The binder covered a surface made mostly of β-strands on a PEP-CTERM protein-sorting domain-containing protein from an unclassified Janthinobacterium. That surface mixed small glycine, alanine and serine residues with polar amides and a few aromatic rings. Every structure and binding effect described here was computed, and none was measured.

Target sequence: MKLQSLILAAVLAVSAGGVYAADNKNVDITLAGSAPQWTAHFGADHVADNFVDTFTFAPASGNFLVNGGFTNVSVNRNQYIEFLSATLNGVALQLYATSSGGTTFSGAASIGDLATTAPLILTITGISRGIASYGGNFNIVAVPEPATYGMLLAGLGLIGYAVRRRRS

Starting binder, a 79-residue minibinder: QYFFFHQIFNLFNLFSSKNYKLAEKLYGKYFSKEELKLIESLKLTQKEAFEFTAKLQKDFPDRVVSKEEFLKSVKEYLQ

Computed backbone of the complex, before any changes:
């Protein structure tokens, strides 16, 4: 009974100190700049674990064109990040990795000119090999609401359709 | 002046997305207009920007690169 209680307390202490506190980031990022153009910097440090990091970027509403990416900042063969996935509002980023002498030691991700809506949510899944970190930037531009573009395209389509019907 | 590799990667991403005014706003305190034009003249795709940055990481294992070493690498790429 006493020995089992000591083992349980040790297991709980490791669990409380390891998984929930250390490796999964859930961070709100404040944008730099002002309308219609902002930039954001984000990043994380990790210690030899699987991780799922989430970054939420202000502003809370609106339509945006977003580009950017991130790369690991660790160049040691034993201290690097293997990126498994990255999404911005569910849209996958292009992942990159390279190696030297058959060992992967550098990784990155990027996305070019994604039209999307706030909130802007980046999710990164990876594995840290040792103590490693990554950093990145997004460049964010406000755009007119999609309804405006949709009305323009619908109007052009209706004109084209009506012209065809008048001739037929 | 030293740069983290993600700052170098971001500069190339700004050029590839044609965000030249933002690149000058963020990096103009570190580089002259002539130096920024030189870096832009590489015309790197996002994949090439990653490959350039990864080579810098391999060549400079201290997590950062100096402005001098970065610009030397830019000039060597153009040759």
């Amino acid at each position: 009974m006493k020995l089992q209680s000591l083992i349980l307390a040790a297991v709980l202490a490791v669990s409380a100190g390891g998984v929930y506190a250390a490796d999964n980031k859930n961070v709100d990022i404040t944008l730099a700049g002002s309308a219609p153009q902002w930039t954001a910097h984000f990043g994380a440090d990790h210690v030899a674990d699987n991780f799922v990091d989430t970054f939420t970027f202000a502003p809370a509403s609106g339509n945006f064109l977003v580009n950017g990416g991130f790369t690991n900042v660790s160049v040691n063969r034993n201290q690097y990040i293997e990126f498994l996935s990255a999404t911005l509002n569910g849209v996958a980023l292009q992942l990159y990795a390279t190696s030297s002498g058959g060992t992967t030691f550098s990784g990155a991700a990027s996305i070019g000119d994604l039209a999307t809506t706030a909130p802007l949510i980046l999710t990164i899944t990876g594995i840290s090999r040792g103590i490693a970190s990554y950093g990145g930037n997004f460049n964010i531009v406000a755009v007119p609401e999609p309804a405006t573009y949709g009305m323009l395209l619908a109007g052009l389509g209706l004109i084209g359709y009506a012209v065809r019907r008048r001739r037929s | 002046q030293y740069f983290f590799f993600h700052q170098i990667f971001n500069l190339f991403n700004l050029f590839s997305s044609k965000n030249y005014k933002l690149a000058e706003k963020l990096y103009g305190k570190y580089f002259s207009k002539e130096e920024l034009k030189l870096i832009e003249s590489l015309k790197l795709t996002q994949k090439e920007a990653f490959e350039f940055t990864a080579k810098l990481q391999k060549d400079f294992p201290d997590r950062v690169v100096s402005k001098e070493e970065f610009l030397k690498s830019v000039k060597e790429y153009l040759q």

The binder's first helix lay across the target's Gly69–Thr71 and Gly135–Asn139 segments, its second reached the target's Gln37 and Thr39, and its fourth covered the target's Tyr96–Thr98 and Phe105–Ser110. Each variant carried substitutions in the best binder so far, the incumbent, and was compared with it.

## Variant 1: positions 47 and 50

The pair p.Lys47Asp + p.Phe50Leu gave a large predicted loss, with no reliable binding pose. Binder Lys47 had rested on target Tyr96, while Phe50 had spanned the target's Tyr96–Thr98 and Ser106–Ala108. Leucine lacks the broad ring that probably suited this patch, and aspartate offers little hydrocarbon to a tyrosine, so either could have contributed.

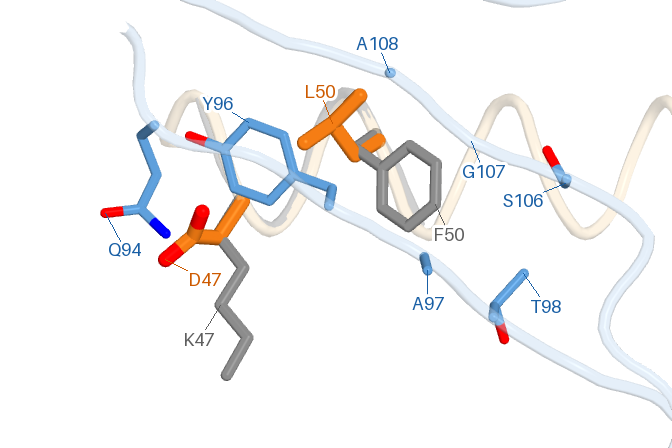
Substitutions p.Lys47Asp + p.Phe50Leu overlaid on the earlier pose near target Tyr96–Thr98 and Ser106–Ala108, with old side chains gray, new ones orange and target residues blue. Throughout, dashed lines are the polar contacts of just the one model drawn; the text follows the consensus of the predictions, so the two can differ.

## Variant 2: positions 14 and 58

With p.Leu14Glu + p.Lys58Arg, the design was expected to be a much weaker binder and could not be placed with confidence. Binder Leu14 had touched target Asn139, and Lys58 target Phe105. Arginine preserves lysine's charge, whereas glutamate puts a charge into a nonpolar contact, making it the likelier, though unproven, cause.

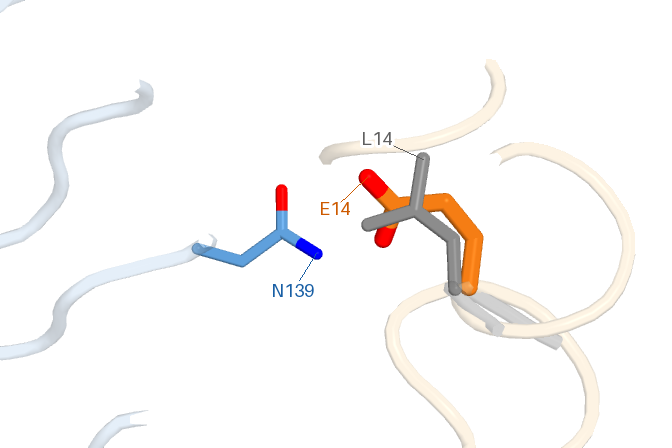
Substitution p.Leu14Glu beside target Asn139, overlaid on the earlier pose.

## Variant 3: positions 9 and 46

Combining p.Phe9Tyr + p.Gln46Leu was predicted to be strongly deleterious, leaving no dependable pose. Binder Phe9 had lain against the target's Gly69–Thr71, Ala108 and Ser110, where an added hydroxyl might not fit. Leucine also could not reproduce the hydrogen bond from binder Gln46 to target Ser110.

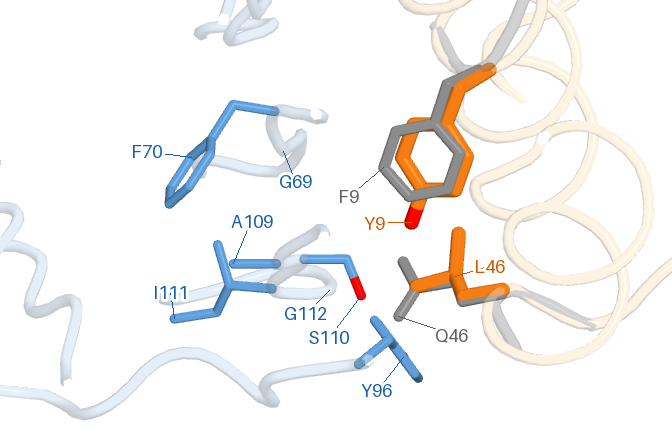
Substitutions p.Phe9Tyr + p.Gln46Leu overlaid on the earlier pose near target Gly69, Phe70 and Ser110.

## Variant 4: position 47

On its own, p.Lys47Leu was predicted to be neutral, and the starting design remained the incumbent. Leucine leaned on target Tyr96 as lysine had, suggesting that this contact depended on the side chain's carbon atoms more than its positive charge.

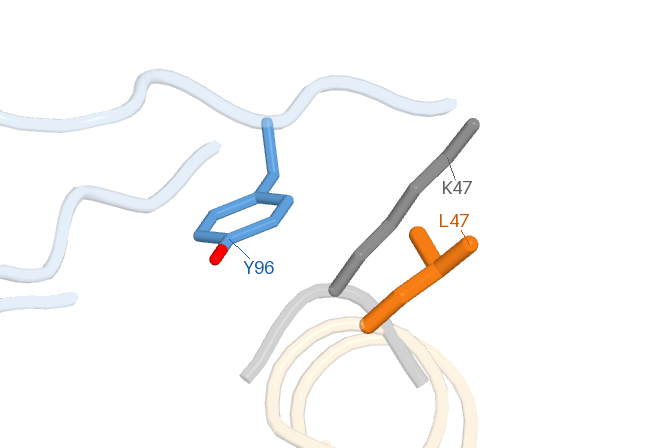
Substitution p.Lys47Leu next to target Tyr96.

## Variant 5: positions 13 and 17

The variant p.Asn13Gln + p.Ser17Arg outperformed the incumbent in silico and replaced it. Binder Ser17 had only grazed the target's Asn67 and Asp113, whereas the longer arginine settled against target Asn67 and Gly112. Binder position 13 remained a light contact, shifting from the target's Asn67–Gly69 to Gly68 and Ser110. Greater reach may have helped, but neither substitution was tested alone.

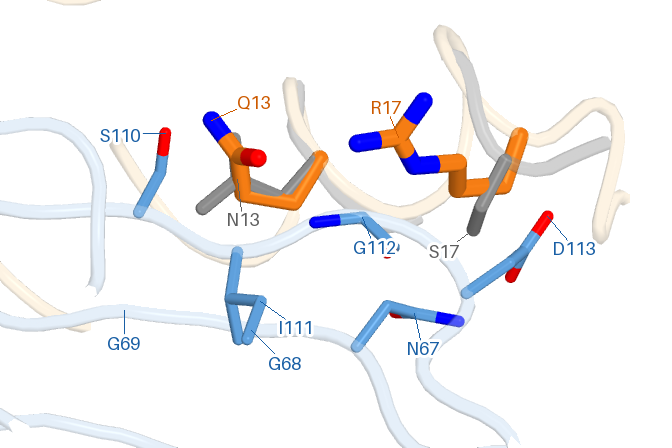
Substitutions p.Asn13Gln + p.Ser17Arg among target Asn67–Gly69 and Ser110–Asp113.

## Variant 6: position 19

Introducing p.Asn19Pro made a far poorer predicted binder, whose position on the target was uncertain. Binder Asn19, in the loop between the first two helices, only brushed target Gln37 in the incumbent, although it had hydrogen-bonded there at the start. So light a contact hardly explained the result; asparagine may have supported the loop's shape.

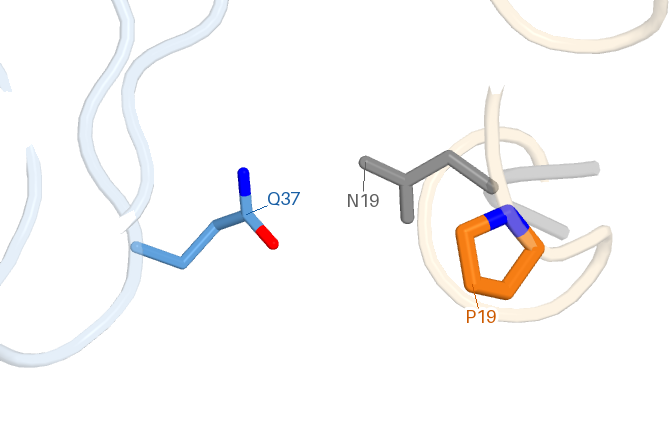
Substitution p.Asn19Pro near target Gln37, overlaid on the earlier pose.

## Variant 7: position 19

The substitution p.Asn19Leu brought a large predicted loss and no trustworthy pose. Leucine keeps the backbone NH that proline lacks, so proline's peculiarities could not account for both results. Both removed a small side-chain amide, which may have stabilized the binder's turn or suited the polar surroundings of target Gln37.

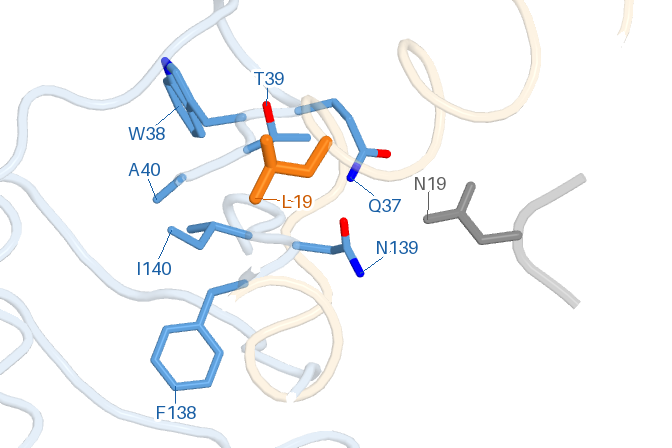
Substitution p.Asn19Leu overlaid on the earlier pose near target Gln37–Ala40 and Phe138–Ile140.

## Variant 8: positions 50 and 57

Together, p.Phe50Glu + p.Gln57Tyr underperformed badly in silico, and no convincing complex formed. Glutamate put a charge where binder Phe50 had covered the target's Tyr96–Thr98 and Ser106–Ala108. Bulky tyrosine displaced binder Gln57, which had touched target Val75 and hydrogen-bonded to target Ser106 and the Asn72 backbone. Either disruption might have sufficed.

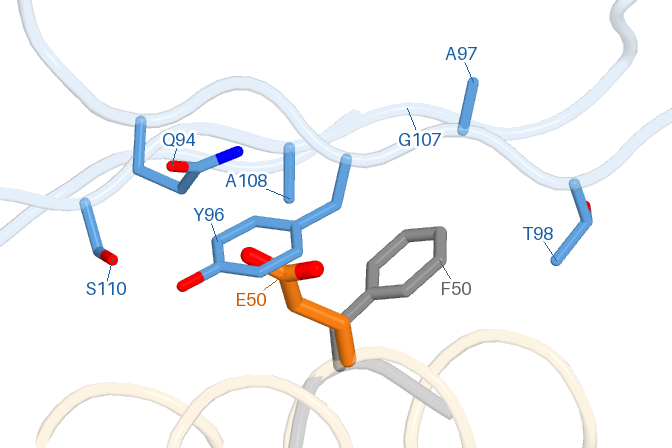
Substitution p.Phe50Glu overlaid on the earlier pose near target Tyr96–Thr98, Gly107 and Ala108.

## Variant 9: position 22

The single substitution p.Leu22Gln produced a predicted gain and was carried forward. Leucine had pressed against the target's Gln37, Thr39 and Asn139, while glutamine only skimmed these and target Trp38. Elsewhere, binder Arg17 left target Gly112 and formed a salt bridge with target Asp113, and binder Arg63 met target Val75. An amide may have suited this polar patch better, or the benefit may have come from those distant adjustments.

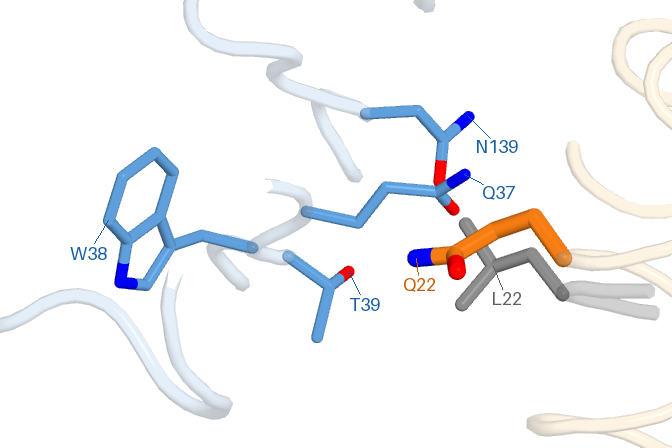
Substitution p.Leu22Gln beside target Gln37, Trp38, Thr39 and Asn139.

## Variant 10: positions 6 and 22

A much weaker binder was expected from p.His6Phe + p.Gln22Lys, which lacked a credible pose. Binder His6 had contacted the target's His41, Gly135 and Gly136 and hydrogen-bonded to target Asn137, a bond that phenylalanine's ring cannot make. Lysine added a charge at a lightly engaged position. The histidine's removal was the more obvious suspect, but was not isolated.

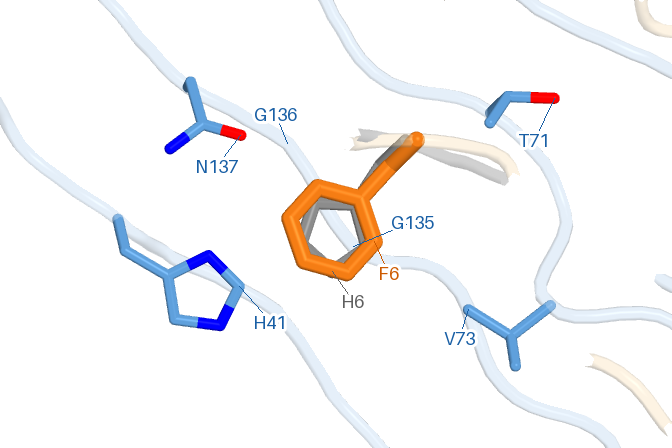
Substitution p.His6Phe overlaid on the earlier pose near target His41, Thr71 and Gly135–Asn137.

## Variant 11: positions 10 and 47

For p.Asn10Thr + p.Lys47Ala, the predicted loss was large and the binding mode unresolved. Binder Asn10 had rested on target Asn137 and hydrogen-bonded to target Asn139, an arrangement that shorter, branched threonine might not match. Binder position 47 had accepted leucine, but alanine may have been too small to reach target Tyr96.

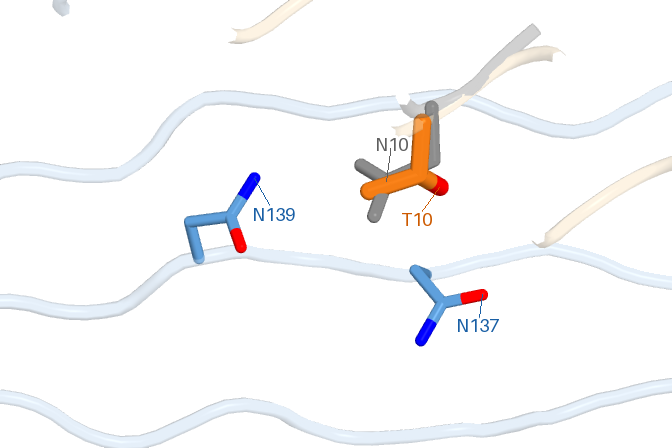
Substitution p.Asn10Thr beside target Asn137 and Asn139.

## Variant 12: positions 4 and 17

The pair p.Phe4Trp + p.Arg17Ser was a better predicted binder and became the incumbent. The larger ring at binder position 4 kept its contact with target Val73 and added target Ile7. The restored serine gave up the salt bridge to target Asp113 but hydrogen-bonded to target Asn67.

Along the binder's first helix, His6 gained a backbone hydrogen bond with target Thr71, Phe9 reached target Ala109, and Gln13 met target Asn67, while binder Arg63 lost target Val75. The helix may have seated more closely, though neither substitution could be credited alone.

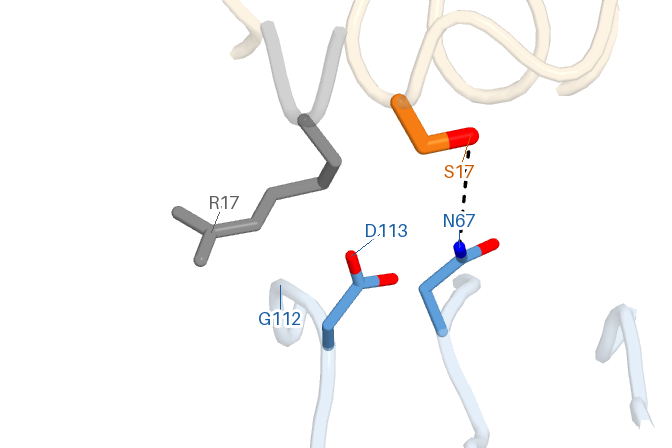
Substitution p.Arg17Ser near target Asn67, Gly112 and Asp113.

## Variant 13: positions 14 and 57

The combination p.Leu14Ala + p.Gln57Glu was predicted to be highly deleterious and yielded no reliable pose. Alanine trimmed away most of the side chain that had met target Asn139. Glutamate kept binder Gln57's shape but added a charge and removed its hydrogen-bond donor, possibly breaking the links to target Ser106 and the Asn72 backbone.

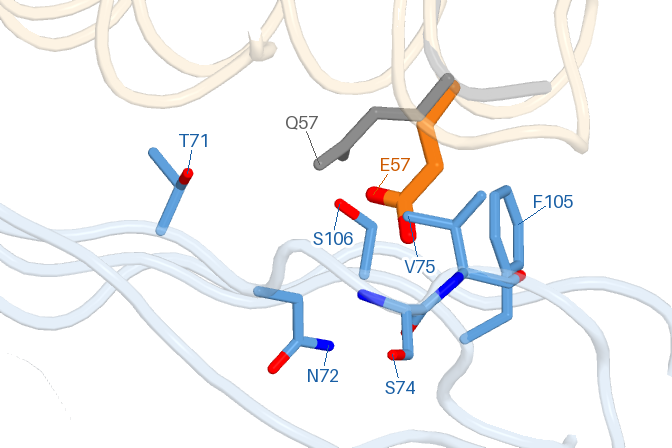
Substitution p.Gln57Glu overlaid on the earlier pose near target Asn72, Val75 and Ser106.

## Variant 14: position 1

Predicted binding was essentially unchanged by p.Gln1Arg, which was not retained. Neither residue at the binder's N-terminus held a lasting target contact. Binder Gln46 stopped touching target Ser110, with no evident cost.

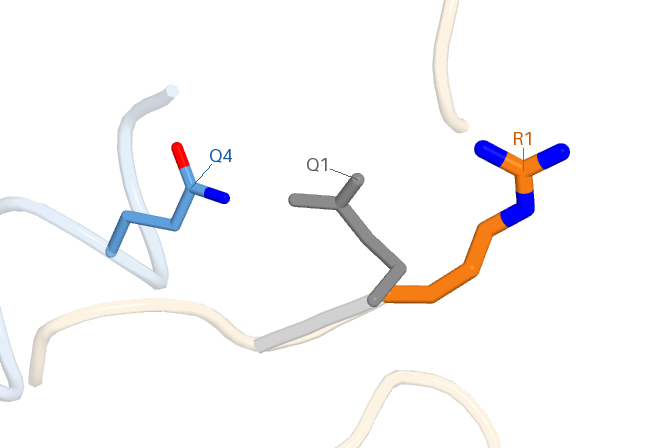
Substitution p.Gln1Arg shown with target Gln4.

## Variant 15: position 50

Alone, p.Phe50Met made a far poorer predicted binder with no well-defined pose. Methionine is hydrophobic but flexible and narrow, so hydrophobicity alone appeared insufficient across the target's Tyr96–Thr98 and Ser106–Ala108. A flat ring probably fitted best over these small side chains and exposed backbone, consistent with the earlier leucine and glutamate variants.

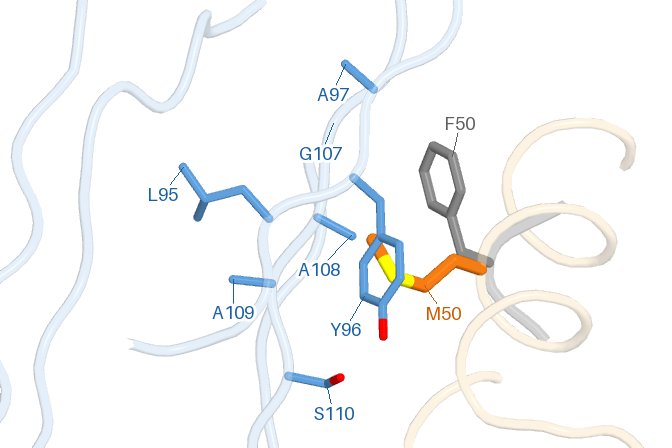
Substitution p.Phe50Met overlaid on the earlier pose near target Leu95–Ala97 and Gly107–Ser110.

## Variant 16: positions 4 and 73

In silico, p.Trp4Phe + p.Ser73Thr performed about as well as the incumbent, which stayed. Phenylalanine did not sustain tryptophan's contacts with the target's Ile7 and Val73, and binder position 73 had no persistent contact with either side chain. Unless threonine compensated, the tryptophan contacts were worth little, which cautioned against crediting them for variant 12.

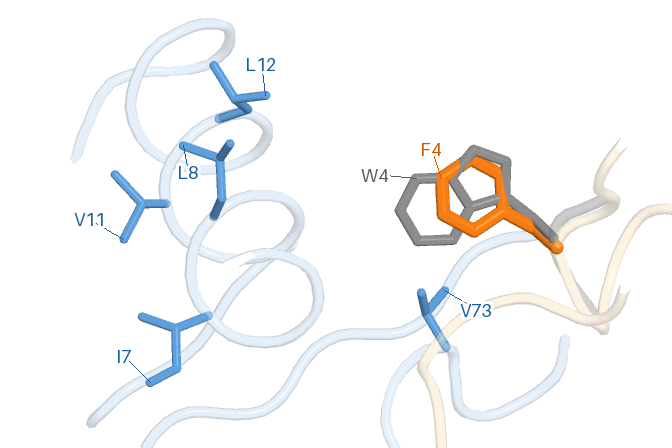
Substitution p.Trp4Phe near target Ile7, Leu8 and Val73.

## Variant 17: positions 27 and 64

The design carrying p.Tyr27Phe + p.Val64Ser underperformed in silico and was dropped. Neither position consistently touched the target, before or after. Yet binder His6 lost target Gly136 and its backbone bond with target Thr71, and binder Phe9 lost target Ala109, although binder Gln46 gained a hydrogen bond to target Ser110. Altered packing within the binder may have shifted its first helix.

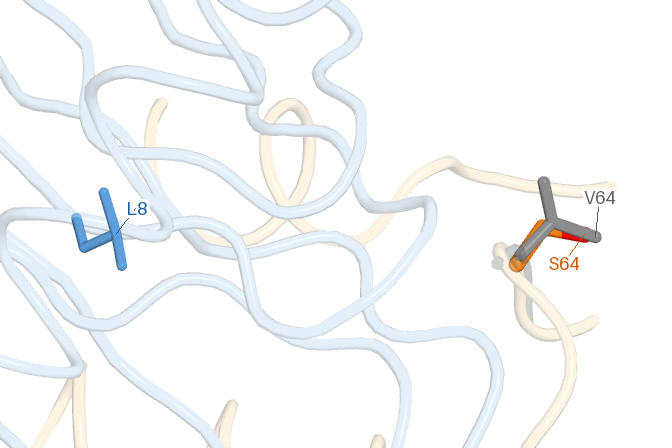
Substitution p.Val64Ser shown with target Leu8.

## Variant 18: position 47

Reversing a charge with p.Lys47Glu was predicted to be neutral, so the incumbent stood. Glutamate still lay against target Tyr96, and binder Arg63 regained target Val75. With lysine, leucine and glutamate all accommodated, charge seemed unimportant here, and Phe50 looked the likelier source of variant 1's predicted loss.

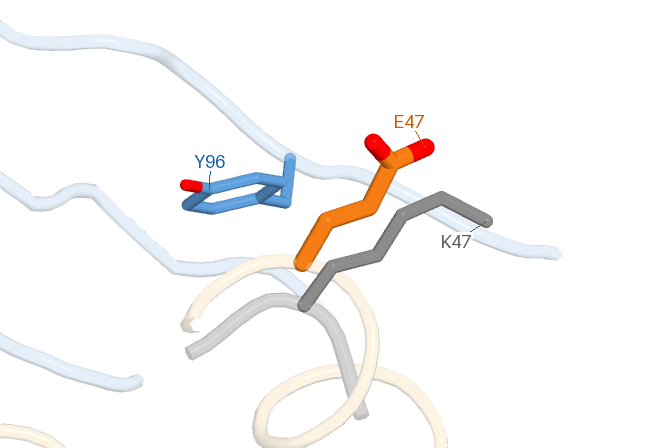
Substitution p.Lys47Glu next to target Tyr96.

## What the predictions favor

The best design was variant 12, which differed from the start by p.Phe4Trp + p.Asn13Gln + p.Leu22Gln. It was a far better predicted binder than the starting design, with a confidently modelled interface.

Final binder: QYFWFHQIFNLFQLFSSKNYKQAEKLYGKYFSKEELKLIESLKLTQKEAFEFTAKLQKDFPDRVVSKEEFLKSVKEYLQ

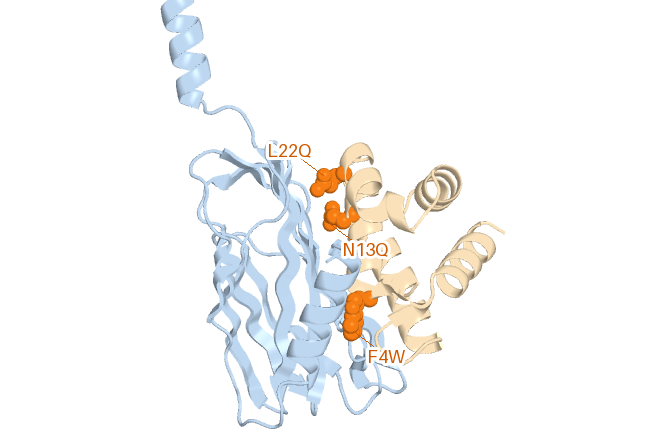
The final complex, with the target pale blue, the binder pale orange and side chains that differ from the start as orange spheres.

The predictions favored two phenylalanines lying on patches rich in small residues: binder Phe50 over the target's Tyr96–Thr98 and Ser106–Ala108, and binder Phe9 over the target's Gly69–Thr71 and Ala108–Ser110. The evidence was direct for Phe50, but came only from a double substitution for Phe9.

Around these rings, they favored uncharged polar side chains. Single substitutions supported binder Asn19 and Gln22, both beside target Gln37. Paired substitutions argued less firmly for keeping binder His6 at target Thr71 and Gly135, Asn10 and the nonpolar Leu14 at target Asn139, and Gln57 at target Asn72 and Ser106. Binder Gln13 and Ser17 met target Asn67, and a salt bridge to target Asp113 appeared dispensable.

Binder positions 1, 4 and 47 offered some latitude, with position 47 accepting either charge against target Tyr96. The changes to avoid, on these predictions, were replacing the binder's Phe50 ring or Asn19 amide and, more tentatively, stripping its hydrogen-bonding groups, shrinking or charging Leu14, or altering Tyr27 and Val64 together.